# Tuning a nanobody against MraZ

The target was the transcriptional regulator MraZ from Anaerococcus.

Target sequence: MFLGEFTHKLDSKNRIMIPSEFRNDLGEEFYITKGPENSLVIYTKDEFERQSLRLDELVNENKKNRAIKRLFFSSTIKTSFDKQGRVLLNKNLRDYAHIESEAMIIGNNLTIEIWDLDLWQEYINEVEVNLSDIMDD

Starting nanobody, numbered sequentially along its chain: QVQLVESGGGLVQVGGSLRLSCVVSGSDFSESVVGWYRQAPGKRREMVADINSSDNIIYAGSVKGRFTISRDNAKKTSYLQMNNVKPEDTGVYYCRLANRGSYWGQGTQVTVSS

Here is the predicted structure of the unmutated complex.
């Protein structure tokens, strides 16, 4: 279970600190890929395998399904922490998420997400303004 | 030393147009994310538009379709074309450069009058 918000800076070698609260549950090897709203998503090994099985059930003759599967698997990296709990974000991921300075790292129960700090603040401010409308259903 | 200088602000009538410029010195401009932010009196600074080194663009919903961000790497300059401006576009507009750090300009005032 991943919970909370944590702000960290991208270092000069393009590494970002993963909050110590997340590291034990994340494990030694994990996966990073492109998420919605220009975010990045971190999957544990077990959650990545579950997600991969769900995507493999999509019908390949469907153009939309092929695009989703190709984007997901082609942008995924398998990685691990360094001794200081940092992970390298490659250029493809940084370009997608517009991360070059400060990032917001959030828990989303089964996954972790990494956002550019300013983009996260814009997103969450919009959600909070509309929270009553969102929760009415 | 990284410096960002915004220009092009001023008074503009509702429905009018204005073009803001941000000239950057002392950085690897071509490898940077360039953003425009604004702050109205009594409000938080908010993102308006953002363009990365690969020319991928993000707009705030409130300006999409009316504003256009661009960059010219040869001139180390970003532009914000503001069309069909509204009273709620009034504020101080800041240029941001993100490259191993976050750098901000001093801001340029945009005032939309009826």
């Amino acid at each position: 279970m991943f919970l909370g918000e944590f702000t960290h800076k991208l270092d000069s070698k393009n590494r970002i600190m993963i909050p110590s609260e997340f590291r034990n549950d994340l494990g030694e090897e994990f996966y990073i890929t492109k998420g919605p709203e220009n975010s990045l998503v971190i999957y544990t090994k077990d959650e990545f395998e579950r997600q991969s099985l769900r995507l493999d059930e999509l019908v390949n003759e469907n153009k939309k399904n092929r695009a989703i599967k190709r984007l997901f698997f082609s942008s995924t990296i398998k990685t691990s922490f360094d001794k200081q709990g940092r992970v390298l974000l490659n250029k493809n991921l940084r370009d997608y998420a517009h991360i070059e300075s400060e990032a917001m790292i959030i828990g989303n129960n089964l996954t972790i997400e990494i956002w550019d700090l300013d983009l996260w603040q814009e997103y969450i401010n919009e959600v909070e303004v509309n929270l009553s409308d969102i929760m009415d259903d | 030393q990284v410096q960002l200088v915004e220009s092009g602000g001023g008074l503009v009538q509702v429905g009018g147009s204005l073009r803001l410029s941000c000239v950057v010195s002392g950085s690897d401009f071509s490898e940077s994310v360039v953003g425009w932010y604004r702050q109205a009196p009594g409000k938080r600074r908010e993102m308006v538009a953002d363009i990365n080194s690969s020319d991928n663009i993000i707009y705030a919903g409130s300006v999409k379709g009316r504003f256009t961000i661009s960059r010219d790497n040869a001139k180390k300059t970003s532009y914000l074309q503001m069309n069909n401006v509204k009273p709620e576009d009034t504020g101080v507009y800041y240029c941001r450069l993100a490259n191993r750090g976050s750098y901000w300009g001093q801001g340029t005032q945009v005032t939309v009058s009826s």

Every structure and binding effect described here was predicted by computer, not measured.

## CDR2 and CDR3

The first candidate was Ile58Val/Gly101Tyr. In the nanobody, Ile58 of CDR2 rested against the target's Asn38 and His98, while Gly101 of CDR3 just grazed target Ser101. The pair scored below the parent sequence, here the starting nanobody. No reliable binding pose emerged, and either change could have been responsible.

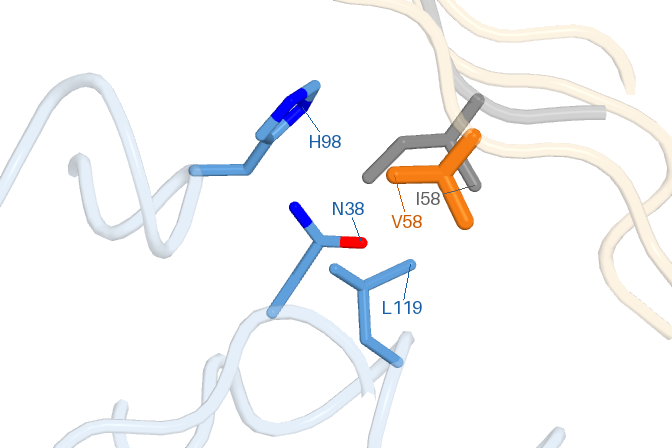
Ile58Val beside target Asn38, His98 and Leu119, with the old side chain gray, the new one orange and target residues blue. Throughout, dashed lines are the polar contacts of just the one model drawn; a bond that most other predictions lack is treated as absent in the text.

Asn52Leu/Gly101Ser altered the same glycine along with CDR2's Asn52, which hydrogen-bonded to the backbone of target Asp95 and leaned on His98. This was predicted to be damaging, and the binder's placement became uncertain. Leucine cannot make that side-chain hydrogen bond, a plausible but unisolated cause.

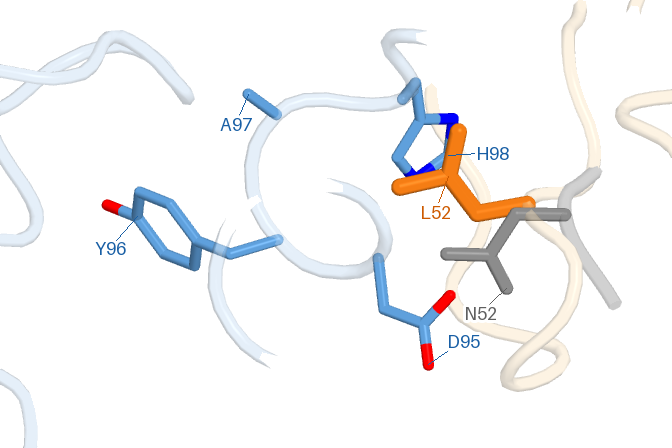
Asn52Leu overlaid on the earlier pose, near target Asp95 and His98.

Asn52Leu/Ile58Leu changed two residues that lay against target His98. The result was a predicted loss, again without a dependable pose. The missing hydrogen bond, leucine's different branching at position 58, or both may have mattered.

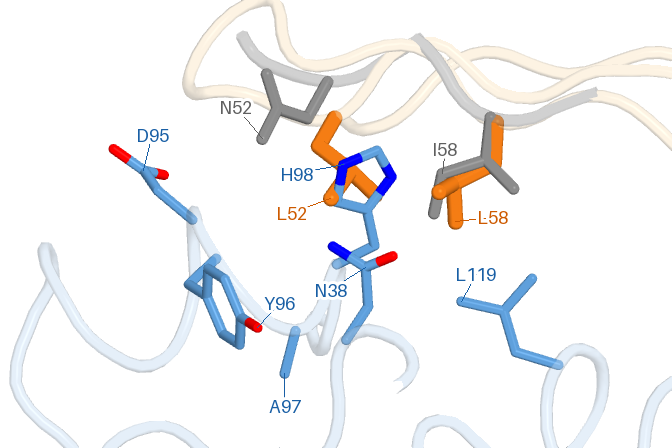
Asn52Leu/Ile58Leu overlaid on the earlier pose, near target Asn38, Asp95 and His98.

Gly101Leu tested the glycine beside target Ser101 on its own. It scored below the parent sequence, and no convincing complex formed. Since the glycine made so little contact, the likely trouble was a lack of room for leucine or a loss of backbone flexibility.

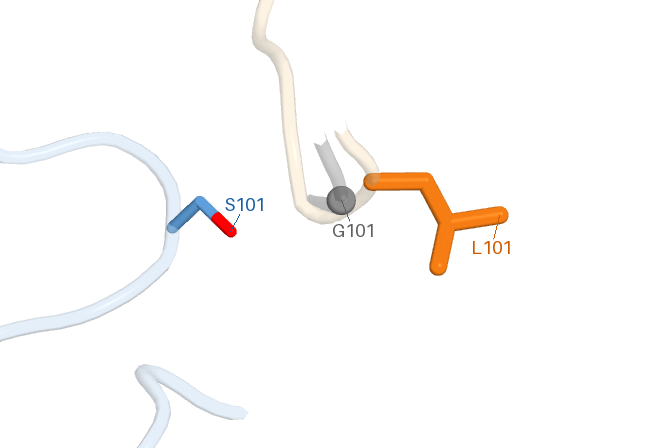
Gly101Leu next to target Ser101.

Asn52Tyr/Arg100Pro replaced the asparagine along with CDR3's Arg100, which hydrogen-bonded to target Asn14 and the backbones of Ser12 and Glu100. The combination was predicted to be tolerated, scoring about level with the parent sequence, and was not kept. The nanobody had moved, however, putting Tyr52 against target Asp46 and Arg50, and Pro100 against Phe73. The tie therefore said little about whether either change suited the original site.

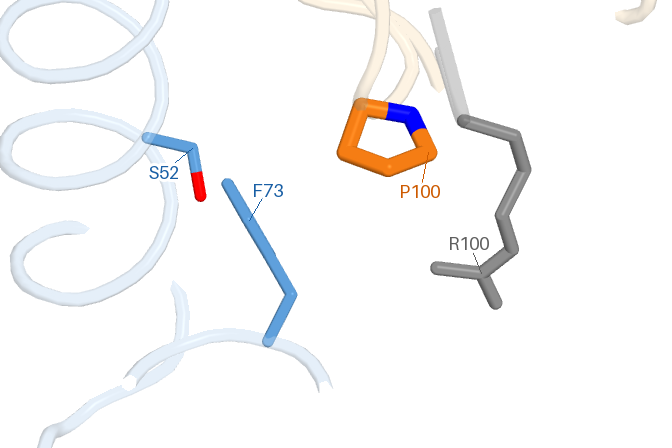
Arg100Pro near target Ser52 and Phe73, with the old binder overlaid on the new pose.

## The CDR2 tip and its neighbors

In Ser54Asn/Asn56Val, the outgoing serine hydrogen-bonded to target Asp95, and the outgoing asparagine only skimmed Asp95 and His98. The pair was predicted to be damaging and left the pose unresolved. Disturbing the serine's bond or putting a branched, nonpolar valine in the turn could each explain this.

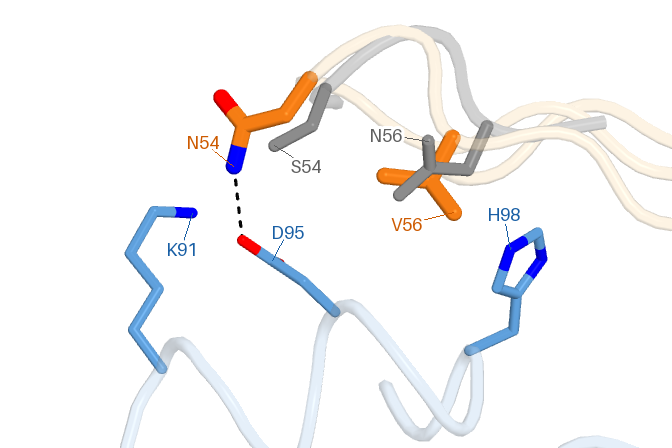
Ser54Asn/Asn56Val near target Lys91, Asp95 and His98.

Asn56Gln lengthened that lightly engaged asparagine by one carbon. It brought a predicted gain and became the parent sequence. Gln56 itself only brushed target Asp95, Tyr96 and His98. Elsewhere, the backbone of binder Met47 gained a hydrogen bond to target Glu122, while binder Ala98 settled against target Glu100 and Arg100 formed a salt bridge with it. The benefit may have come from a subtle reseating of the nanobody.

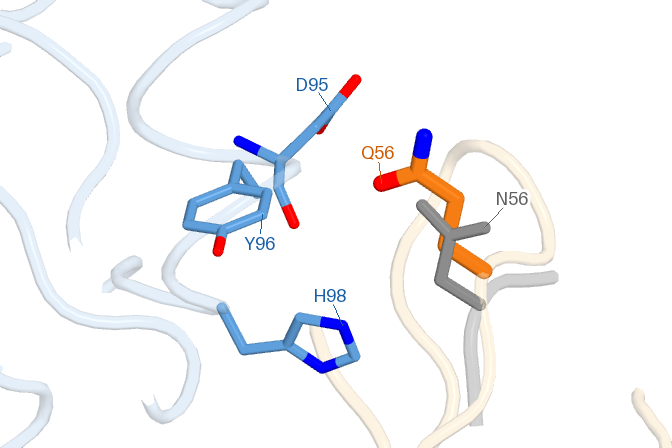
Asn56Gln alongside target Asp95, Tyr96 and His98.

Val33Ala/Gly101Ser trimmed a CDR1 valine that touched target His98 and Glu100, and replaced the glycine, whose backbone now hydrogen-bonded to target Ser101. Predicted binding was essentially unchanged, and the parent sequence stayed. Ala33 reached only Glu100, and the new serine held no lasting contact. Gains elsewhere, including a hydrogen bond from binder Tyr37 to target Asp118, may have offset losses at target Asp116 and Glu122.

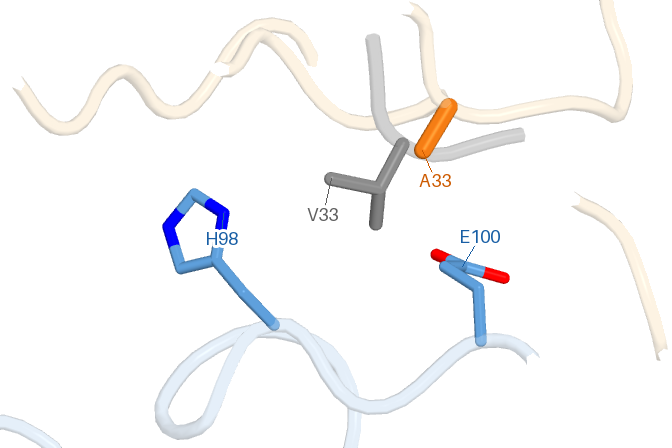
Val33Ala beside target His98 and Glu100.

Ile58Val came back alone, removing one carbon from the side chain nestled against target Asn38 and His98. It scored far below the parent sequence, with no trustworthy pose. Such a large predicted loss from so small a change suggested that isoleucine filled this spot closely.

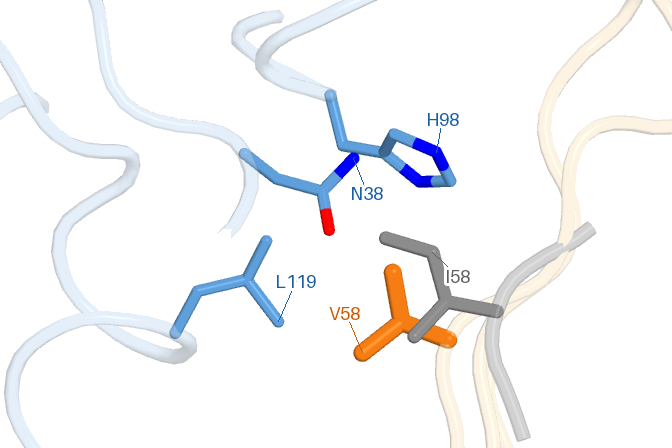
Ile58Val among target Asn38, His98 and Leu119.

## Around the target's Glu100 and Asp95

Arg100Ser shortened the binder residue that hydrogen-bonded to target Asn14 and held Glu100 by both a backbone hydrogen bond and a salt bridge. It was predicted to be severely damaging, and no clear docking arrangement remained. Serine probably lacked the reach and charge to hold this site.

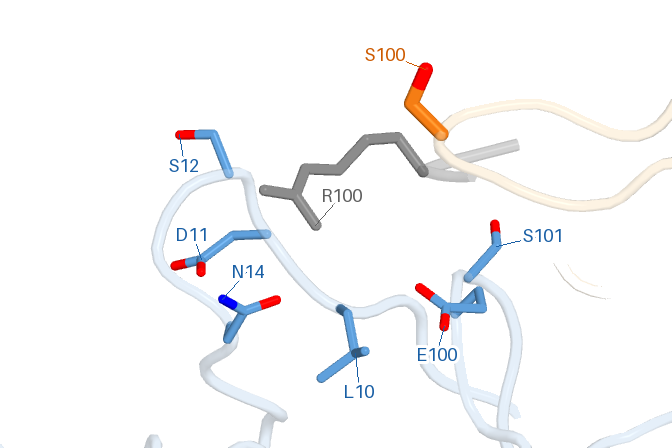
Arg100Ser with target Ser12, Asn14 and Glu100.

Ser54Lys/Asn99Asp exchanged the serine bonded to target Asp95 and a CDR3 asparagine at the fringe of target Glu100. The pair was predicted to be tolerated, with no real gain, and was set aside. Lys54 lay along Asp95 and formed a salt bridge, while Asp99 stayed peripheral. One favorable polar contact had apparently substituted for another.

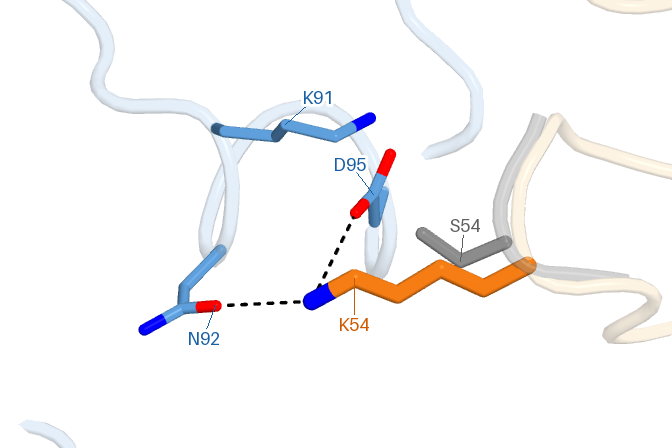
Ser54Lys near target Lys91, Asn92 and Asp95.

Glu31Gly/Gly101Asn removed a CDR1 glutamate that grazed target Lys91 and Glu100, and enlarged the glycine bonded to target Ser101. A large predicted loss followed, with no credible pose. Crowding at position 101 would fit the leucine result, though a loosened CDR1 could also have contributed.

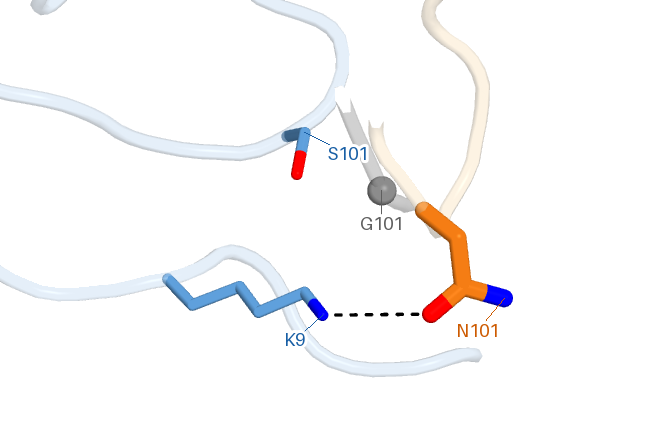
Gly101Asn near target Lys9 and Ser101.

Arg100Asn put a neutral amide in place of the arginine linking target Asn14 and Glu100. This candidate scored far below the parent sequence and could not be placed reliably. As with serine, a short polar group seemed unable to stand in for a long, positive side chain.

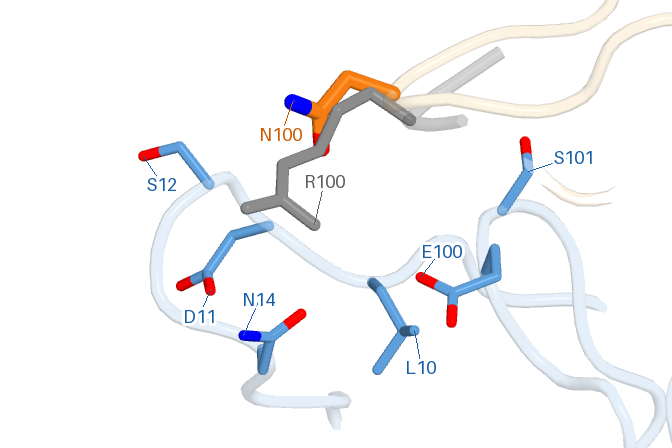
Arg100Asn with target Ser12, Asn14 and Glu100.

## Beside the target's His98

Ile51Tyr enlarged a CDR2 residue that made only glancing contact with target His98. It was predicted to be damaging. Tyr51 found no stable partner, and the binder lost Val33's contact with target His98, Met47's hydrogen bond to Glu122 and Arg100's salt bridge to Glu100. The isoleucine probably supported the nanobody's own shape.

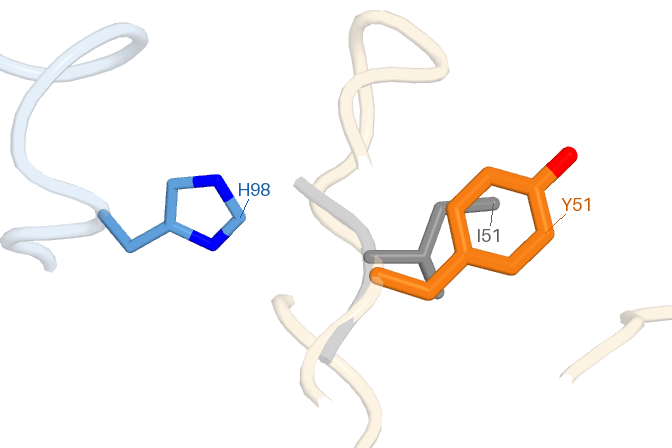
Ile51Tyr near target His98.

Ile58Phe introduced a ring where the isoleucine met target Asn38 and His98. The outcome was a predicted loss. Phe58 lay against target Leu119 and Glu122 instead, and binder Met47 lost its hold on Glu122. Binder Val33 also left His98, and new contacts from Tyr37 and Gln56 did not compensate. With valine also disfavored, this position appeared to need a particular size and shape.

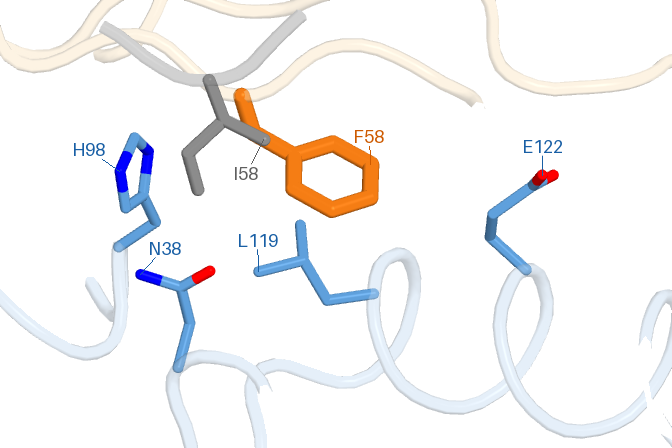
Ile58Phe among target Asn38, His98, Leu119 and Glu122.

## The ends of CDR3 and the flanks of CDR2

Ser102Thr added a methyl group to a CDR3 serine whose backbone hydrogen-bonded to target Ser101. Predicted to be advantageous, it joined the parent sequence. Thr102 kept the backbone bond and also hydrogen-bonded to Ser101 through its side chain, perhaps because branching held the hydroxyl in a useful orientation.

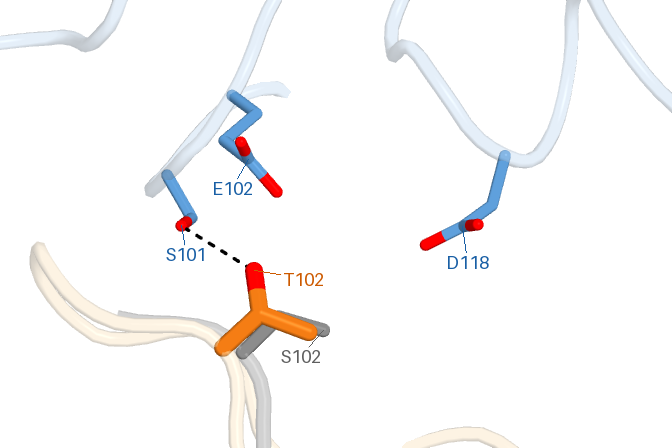
Ser102Thr beside target Ser101, Glu102 and Asp118.

Ile57Arg/Arg96Lys changed a CDR2 isoleucine at the margin of target His98 and the CDR3 arginine that formed salt bridges with target Asp116 and Asp118. The pair scored above the parent sequence, and both changes were carried forward. Lys96 preserved the salt bridges, and Arg57 remained marginal. The contacts did not explain the gain, and neither change could be credited separately.

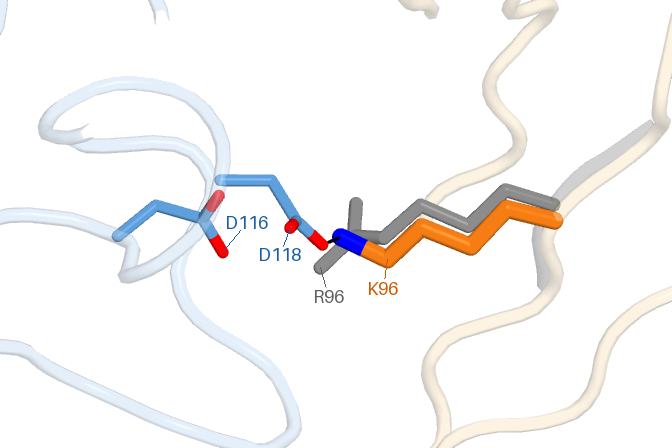
Arg96Lys facing target Asp116 and Asp118.

Ser54Asp/Thr102Asp placed negative charges where the serine hydrogen-bonded to target Asp95 and the threonine to target Ser101 and Glu102. It scored about the same as the parent sequence and was not adopted. The pose was different, with Asp54 forming a salt bridge to target Arg86 and Asp102 hydrogen-bonding to target Asn24. Repulsion from the acidic original site may have encouraged the move.

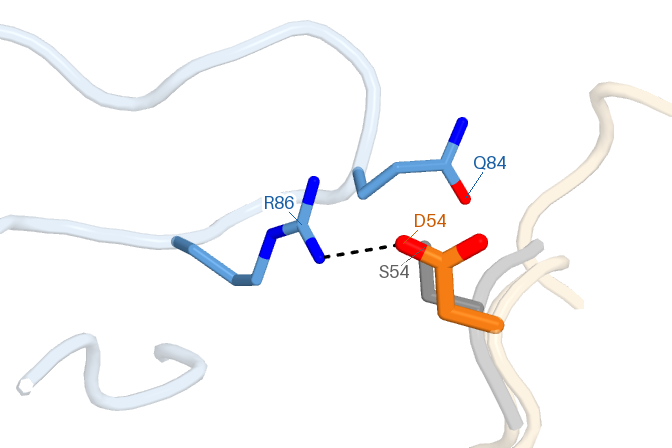
Ser54Asp near target Gln84 and Arg86, with the old binder overlaid on the new pose.

## What MraZ asks of a binder

The best design carried Asn56Gln/Ile57Arg/Arg96Lys/Ser102Thr. It scored far above the starting nanobody, although its predicted interface was only moderately confident.

Final sequence: QVQLVESGGGLVQVGGSLRLSCVVSGSDFSESVVGWYRQAPGKRREMVADINSSDQRIYAGSVKGRFTISRDNAKKTSYLQMNNVKPEDTGVYYCKLANRGTYWGQGTQVTVSS

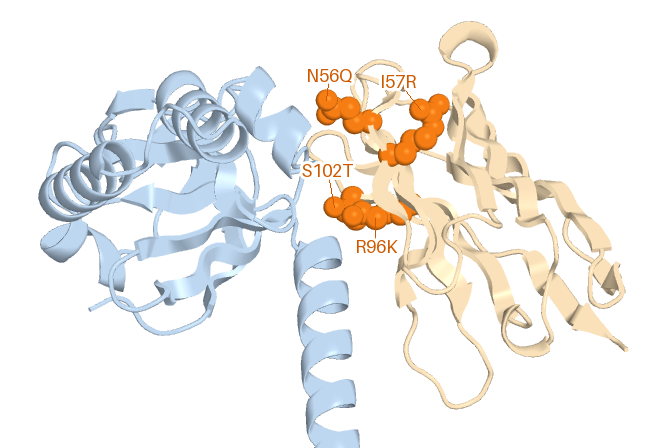
The final complex, with the target pale blue, the binder pale orange and side chains that differ from the start as orange spheres.

The predictions favored positive and hydrogen-bonding groups against this largely acidic surface. In CDR3, that meant Arg100 to engage target Asn14 and Glu100, a positive residue at 96 for target Asp116 and Asp118, and Thr102 for target Ser101 and Glu102. Binder position 101 did best kept small.

Around target His98, the favored design retained Ile58 for shape, Asp50 for a hydrogen bond and Asn52 to reach the backbone of target Asp95. Serine at binder position 54 also suited Asp95, as did lysine in a paired change, while glutamine beat asparagine at 56. Framework residues Tyr37, Arg44 and Met47 extended the interface to target Asp118, Asn125 and Glu122, respectively.

The predictions argued against short polar residues at binder position 100, resizing Ile58, and bulk at 51 or 101. Acids at 54 and 102 together, like Asn52Tyr/Arg100Pro, matched their parent sequence only in another pose, so neither pair offered support for use at this site.